Reshaping a nanobody against a DUF5615 domain protein

The target is a bacterial DUF5615 domain-containing protein, with this sequence: MQFLLDSCISSFAVRDLRSANYNALWIPEGGEDPGDEVIMRRALDENLILVTADKDFGELIFIYNKPHPAIIRLVDIPAKDQGKILLRLIEKHKDILEKKVIITVDRYRVRIRINE

The starting nanobody, numbered straight along its chain rather than by an antibody scheme, is: QVQLVESGGGSVQAGGSLRLSCAASGKISDTDAAGWFRQAPGKEREGVAALLLALGFIYYADSVKGRFTVSLDNAKNTVYLQMNSLKPEDTALYYCAALNGYSYSVADPSDYQYWGQGTQVTVSA

The two are predicted to dock like this:
Amino acid sequence: MQFLLDSCISSFAVRDLRSANYNALWIPEGGEDPGDEVIMRRALDENLILVTADKDFGELIFIYNKPHPAIIRLVDIPAKDQGKILLRLIEKHKDILEKKVIITVDRYRVRIRINE
Amino acid sequence: QVQLVESGGGSVQAGGSLRLSCAASGKISDTDAAGWFRQAPGKEREGVAALLLALGFIYYADSVKGRFTVSLDNAKNTVYLQMNSLKPEDTALYYCAALNGYSYSVADPSDYQYWGQGTQVTVSA
């Protein structure tokens, strides 16, 4: 299970995932942010789980019906908590993260959509 | 299946304290969220405080923030609601509830599957 963290995800989350022995790629380590469509294509092509706080991926998926990777979207989660939340989500939802799932999490809600 | 039994309700004067307990038959830490709701006469059931057990967040309604504390004792398999600085408007039937689900909001009673029968809290002026 490998992860691609976009630029809106904090370095704390990257370190927490790597310390727990997850393979986590972080967009800022590869230079300038190439934009949402390129990031989504890379995650698809390399079988990576995309972690983001960006809502714009929804337009690509739901309006244009584009293929998408598994996505974890963190909304209004403090930078210091992002890594802990990710680790808990991964542990709880391992089986569904093998599917084309979209998990959206804020401090009061969890929303999971599974595209078949 | 989780069975929930509340205790600790009663009558108290304004400014007083009560501690509600919710004993669970199944392991409460295995649920996605657990917490407390209340319903006053003529009002809809509302979320009071809840633990997002899978994520480690705690929810409080604005009307109780700073006065109430929700907690879990895993060893006793019990959820608590410590209620301080009680006001007459806190008078209600208090329910313990728990949920399992892929999608949920912790303040939404329709997302909860497991409910206790409720314990009455009455706060007199």

Every structure and outcome here is a computed prediction, and none is a laboratory measurement.

Suppose D32W/L52W were introduced into the binder: what would happen to its binding? It would probably weaken a great deal. In the starting design, D32 in CDR1 forms a salt bridge with the target's K92, and L52 in CDR2 rests against the target's Y108. With both replaced by tryptophan, the nanobody can no longer be placed reliably. Lost charge pairing and added bulk are both plausible causes.

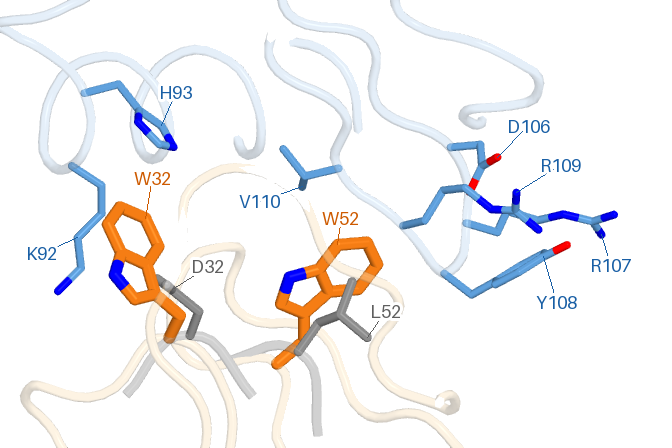
D32W/L52W near target K92 and Y108, with old side chains in gray, new ones in orange and target residues in blue. Here and below, any dashes link polar atoms that lie close in one sampled model; the text follows the consensus of the predictions, so the two can differ.

What's the predicted verdict on A54Y/S103L? Strongly unfavorable. The binder's A54 in CDR2 only grazes target R88, while S103 in CDR3 hydrogen-bonds to the backbone of target I112. Leucine's side chain cannot make that bond, and tyrosine needs far more room than alanine. No dependable binding arrangement emerges, and either swap could be responsible.

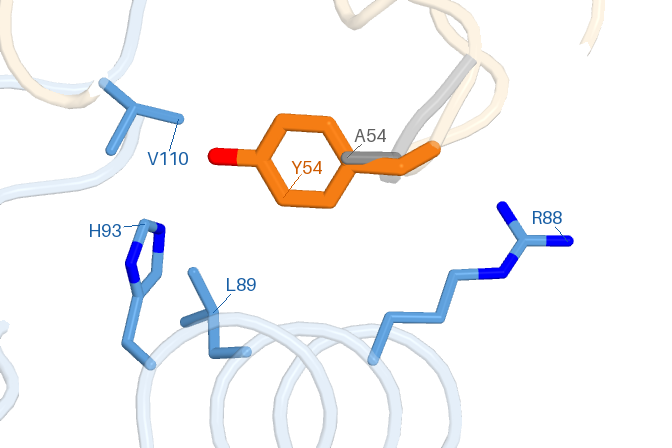
A54Y beside target R88, L89, H93 and V110.

Might the Y102L variant be expected to bind the target more poorly? No, it should bind better, and it becomes the best design so far. Y102 in CDR3 lies against target H93 and I112, whereas leucine keeps only I112. The binder's L52 also eases away from target Y108. A shorter contact list does not explain a gain, though a branched aliphatic side chain may simply fit beside isoleucine more comfortably than a large ring does.

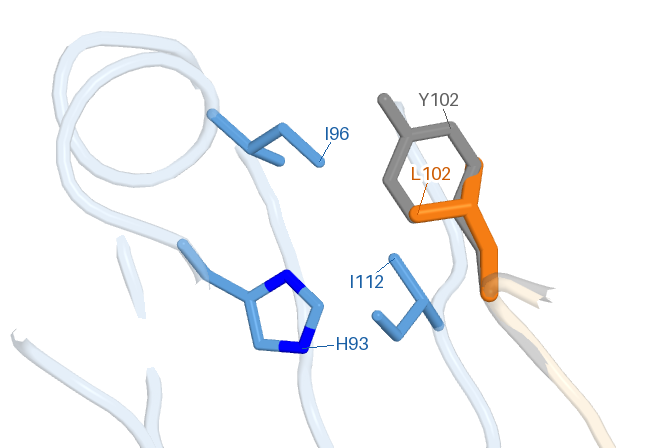
Y102L with target H93, I96 and I112.

Does S103N reduce how well the binder holds on? Yes, the predicted hold is reduced. Asparagine keeps serine's hydrogen bond to the target's I112 backbone and adds contact with R111 and I112, while the binder's L52 returns to target Y108. The contacts leave this loss unexplained, but they suggest that keeping the hydrogen bond is not enough by itself.

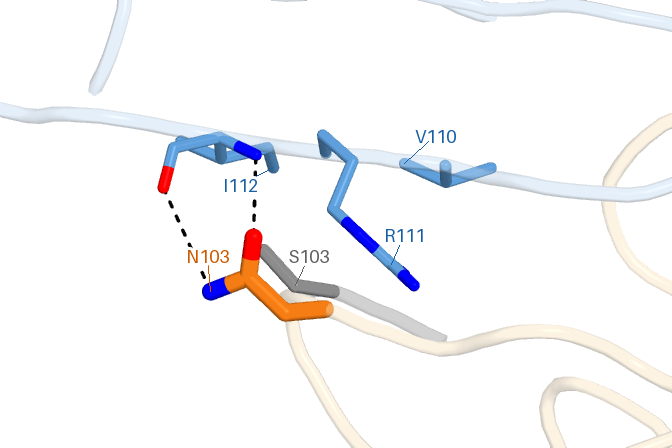
S103N alongside target V110, R111 and I112.

Does the L102Y/D111S variant show enhanced affinity over the best design so far? No, its predicted affinity is diminished. The restored tyrosine again touches target H93 and I112, and the binder's position 111 in CDR3 makes no lasting target contact as either aspartate or serine. The result agrees with the earlier preference for leucine at 102, although an indirect effect of D111S on the loop cannot be excluded.

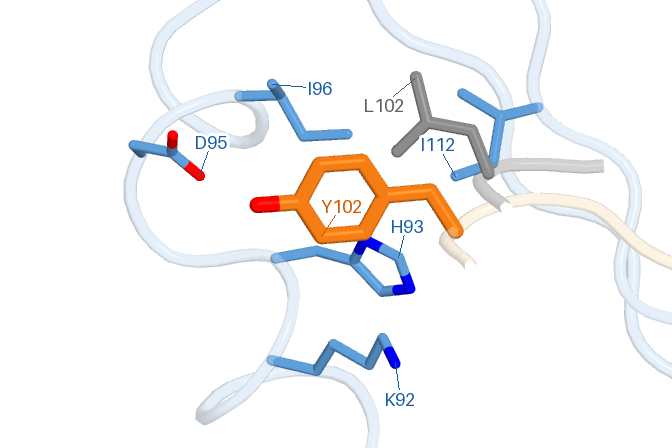
L102Y among target K92, H93, I96 and I112.

How does S103W rate as a change to binding? Very harmful, most likely. Tryptophan replaces the small serine that bonds to the target's I112 backbone, and the prediction no longer settles on a trustworthy complex. Since this is the only swap, the damage traces to position 103. A broad, rigid ring probably cannot be accommodated where CDR3 runs close along the target's strand.

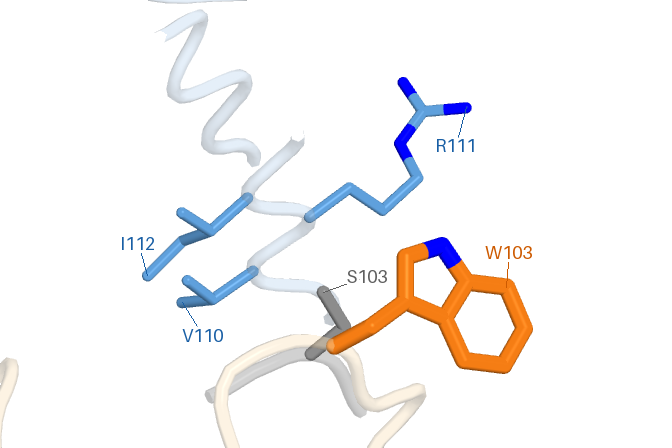
S103W next to target V110, R111 and I112.

What would happen if the binder carried L52Q/S103L? Binding would probably weaken sharply. In the best design so far, L52 only brushes target D106, R107 and Y108, and S103 supplies the bond to I112. With the swaps, it is unclear where the nanobody would sit. Leucine at 103 has now appeared in two such variants, which makes it a suspect, but both times it had a companion swap.

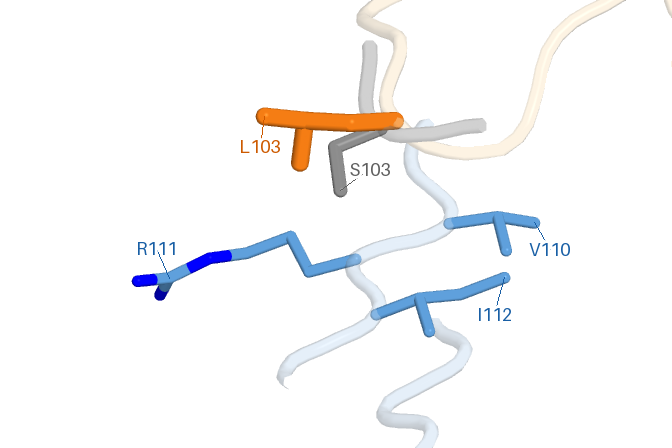
S103L against target V110, R111 and I112.

What's the binding verdict on Y59Q/L102V? Unfavorable, with weaker binding predicted. Y59 in CDR2 leans on target Y108. Glutamine there touches R107 and Y108 and hydrogen-bonds to both, reaching R107 through its backbone. Valine at 102 still meets target I112, but the binder's S105 loses target R109. The new bonds may not repay the loss of an aromatic ring, or valine may be too short; the pair cannot tell us which.

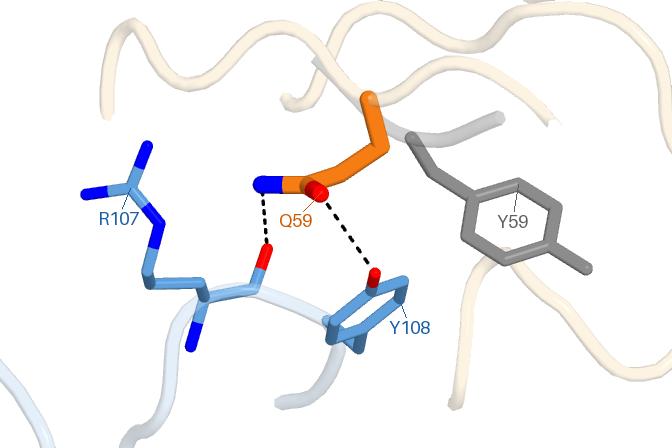
Y59Q with target R107 and Y108.

Should we expect D32Q/S103G to bind more poorly? Yes, much poorer binding is expected. Glutamine at 32 still touches target K92 but has no charge for a salt bridge. Glycine at 103 has no side chain to bond with the I112 backbone and hardly reaches target V110 and I112. The binder's L52 and L102 gain contact with target Y108 and H93 respectively, which apparently cannot make up for the missing polar anchors.

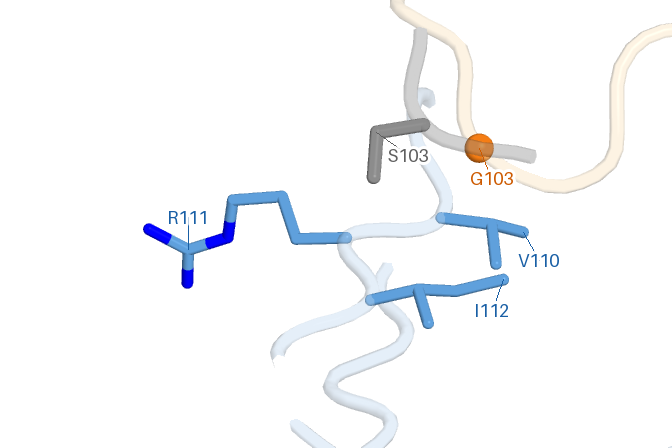
S103G near target V110, R111 and I112.

Does D32L loosen the binder's grip? Yes, the modelled grip is far looser. Leucine is close to aspartate in size but uncharged, and it makes only glancing contact with target K92. The binder's L55 picks up target V110 and its S103 picks up R111, without rescuing the result. This lone swap is the clearest evidence that the salt bridge matters.

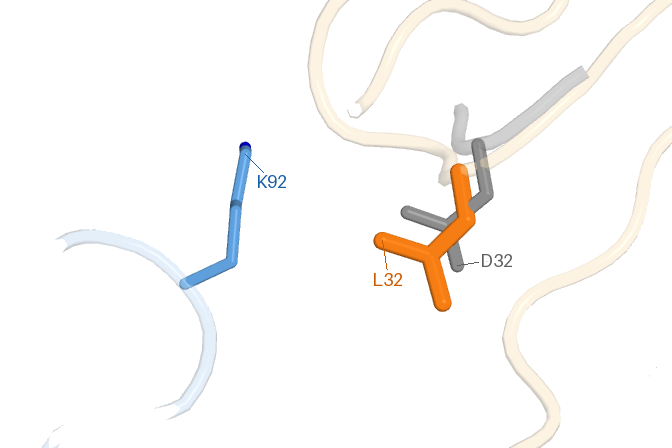
D32L beside target K92.

Is affinity enhanced in the G56R/S103V variant? No, it is predicted to be greatly diminished. G56 in CDR2 lies at the fringe of target R88, so an arginine there brings two positive charges together. Valine at 103 touches target I112 but gives up the hydrogen bond to its backbone. Repulsion and the lost bond are both reasonable explanations, and they may add up.

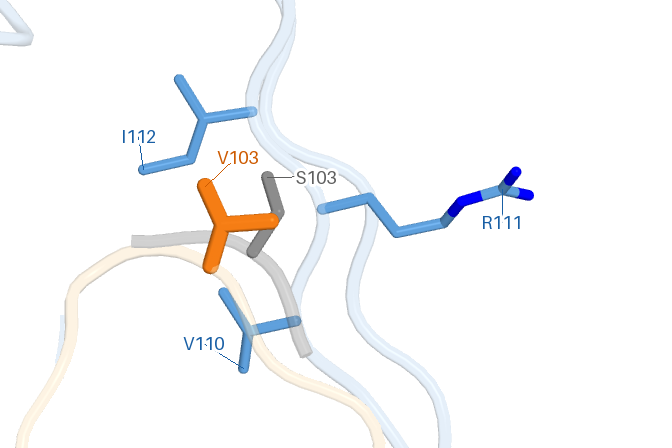
S103V with target V110, R111 and I112.

How would A54L/S103Q rate for binding? Beneficial, most likely, and it takes over as the best design so far, with Y102L retained. Glutamine at 103 keeps the bond to the target's I112 backbone and also lies against R111 and I112. Asparagine made those same contacts and fared worse, so glutamine's longer reach may suit the site, or the gain may come from position 54.

CDR2 rearranges too. Where alanine scarcely met target R88, L54 makes a backbone hydrogen bond to it. The neighboring L55 gives up its own bond to R88, leaves target I85 and L89, and moves onto V110. The binder's F57 gains target P78, and L52 regains Y108. Neither swap is tested alone, so the credit belongs to the pair.

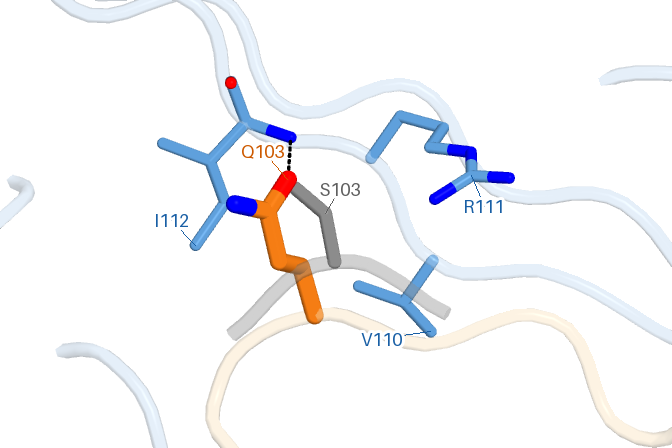
S103Q along target V110, R111 and I112.

Suppose G101A/Y104F were added to CDR3: what would binding do? It would likely improve, and both swaps are carried forward in the new best design so far. Alanine at 101, like glycine, only skims target K92. Phenylalanine at 104 keeps tyrosine's contact with target V110 and the backbone-to-backbone hydrogen bond with it. These unchanged contacts do not account for the gain. Alanine may stiffen the loop, or a ring without a hydroxyl may better suit the nonpolar valine.

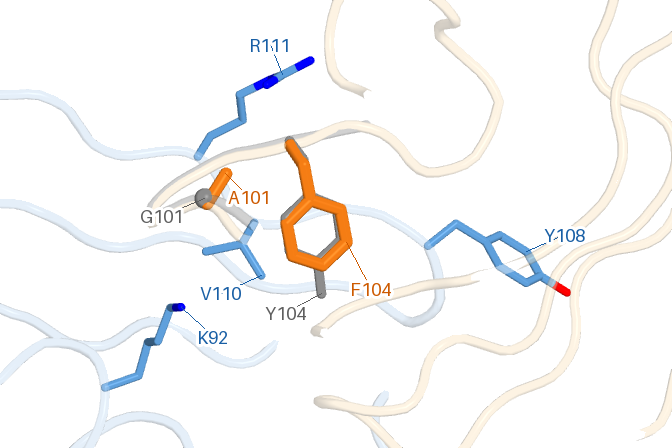
G101A/Y104F with target K92, Y108, V110 and R111.

What's the verdict on Q103E? Indifferent, with no real change in predicted binding, so glutamine stays. Glutamate has nearly the same shape, lies against target R111 and I112 in the same way, and keeps the bond to the I112 backbone. A negative charge beside arginine might look attractive, but no salt bridge appears. Reach and hydrogen bonding seem to count for more here than charge.

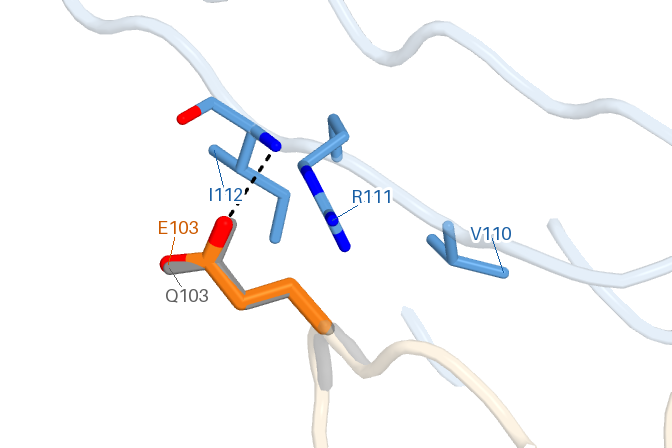
Q103E beside target V110, R111 and I112.

Might D32N/L55F be expected to bind more poorly? Yes, poorer binding is expected. Phenylalanine at 55 keeps leucine's contacts with target V105 and V110 and extends to I85, R88 and L89. Asparagine at 32, however, loses the salt bridge and is only faintly in touch with target K92 and H93. The binder's N100 also loses a hydrogen bond to K92, L54 shifts its contact from target R88 to K92, and F57 leaves P78. Given D32L, the lost charge is the likelier cause, although the larger ring could be displacing its neighbors.

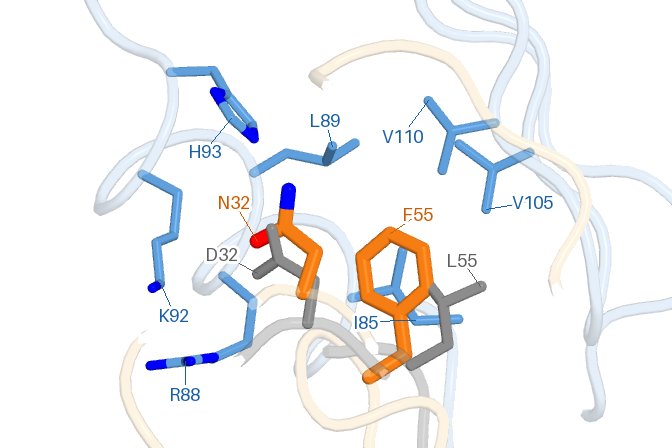
D32N/L55F with target I85, R88, L89, K92, V105 and V110.

Does Y59F/F104D reduce the binder's hold? Yes, drastically, according to the prediction, which finds no convincing way to seat the nanobody. Y59F removes just a hydroxyl from the ring that meets target Y108. F104D replaces the ring lying on target V110 with a short, charged side chain. Putting a charge against a nonpolar surface is costly, so F104D is the stronger suspect, though it is not tested separately.

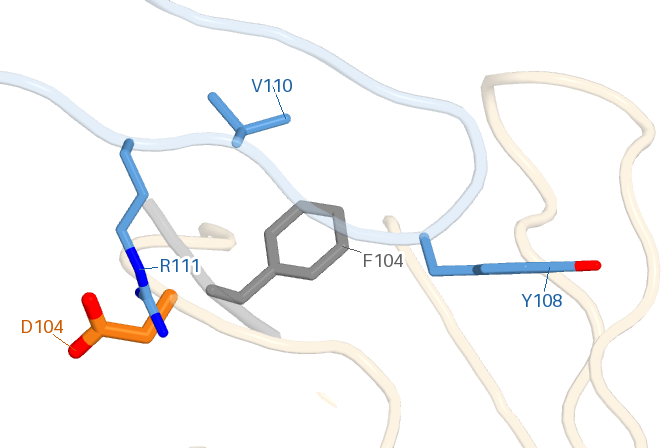
F104D, laid onto the earlier design's pose, near target Y108, V110 and R111.

Does L54G/L102Y show enhanced affinity over the best design so far? No, its computed affinity is diminished. Glycine at 54 loses both the backbone hydrogen bond and the close contact with target R88, and the binder's L55 trades target V110 for I85. By now L102 sits against target K92 and H93, with a backbone hydrogen bond to H93. Tyrosine preserves all of that, and the binder's A101 gains a backbone bond to K92. The visible losses point to CDR2, but tyrosine at 102 has fared worse before.

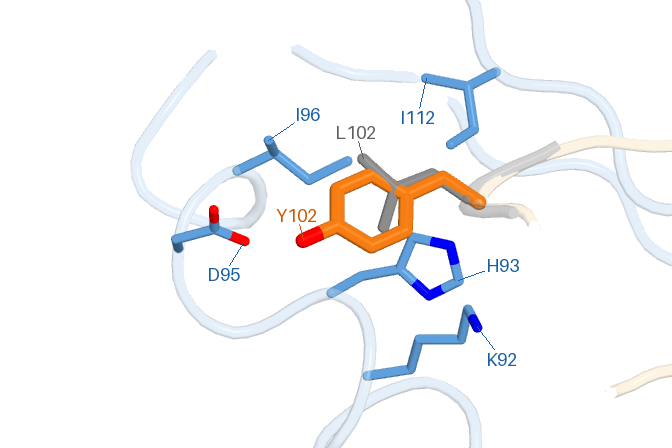
L102Y next to target K92, H93, I96 and I112.

The best design overall carries A54L/G101A/Y102L/S103Q/Y104F. It has a confidently modelled interface and is predicted to bind far better than the starting nanobody. Its sequence is: QVQLVESGGGSVQAGGSLRLSCAASGKISDTDAAGWFRQAPGKEREGVAALLLLLGFIYYADSVKGRFTVSLDNAKNTVYLQMNSLKPEDTALYYCAALNALQFSVADPSDYQYWGQGTQVTVSA

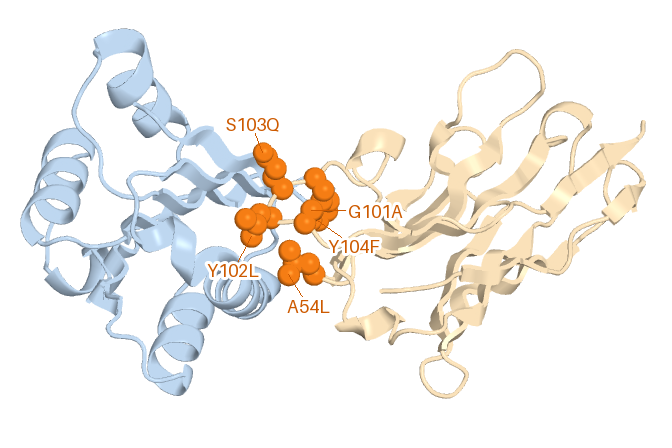
The whole final complex, with the target in pale blue, the binder in pale orange and the side chains that differ from the start as orange spheres.

For this target, the predictions favor a CDR3 that runs along the stretch from Y108 to I112. The binder's F104 and V106 pair backbone to backbone with target V110 and Y108, and its S105 lies against R109. Position 104 does well with an aromatic ring, and 102 with leucine in preference to tyrosine, accompanied by alanine at 101. Position 103 favors a polar side chain that can bond to the I112 backbone: serine, glutamine and glutamate all serve, although asparagine fares worse than serine despite making the bond.

The predictions also favor aspartate at binder position 32, paired with target K92 and supported by N100. CDR2 supplies mostly nonpolar and aromatic side chains, with L52 and Y59 on target Y108, L54 on R88, L55 on V105 and V110, and F57 on I77, P78, I85 and R107.

The clearest things to avoid are losing the charge at 32 and putting tryptophan at 103. Paired swaps also caution against glycine or aliphatic side chains at 103, a charge at 104, and a positive residue near target R88. Extra contacts alone are a poor guide, since several variants gain them and are still predicted to bind more weakly.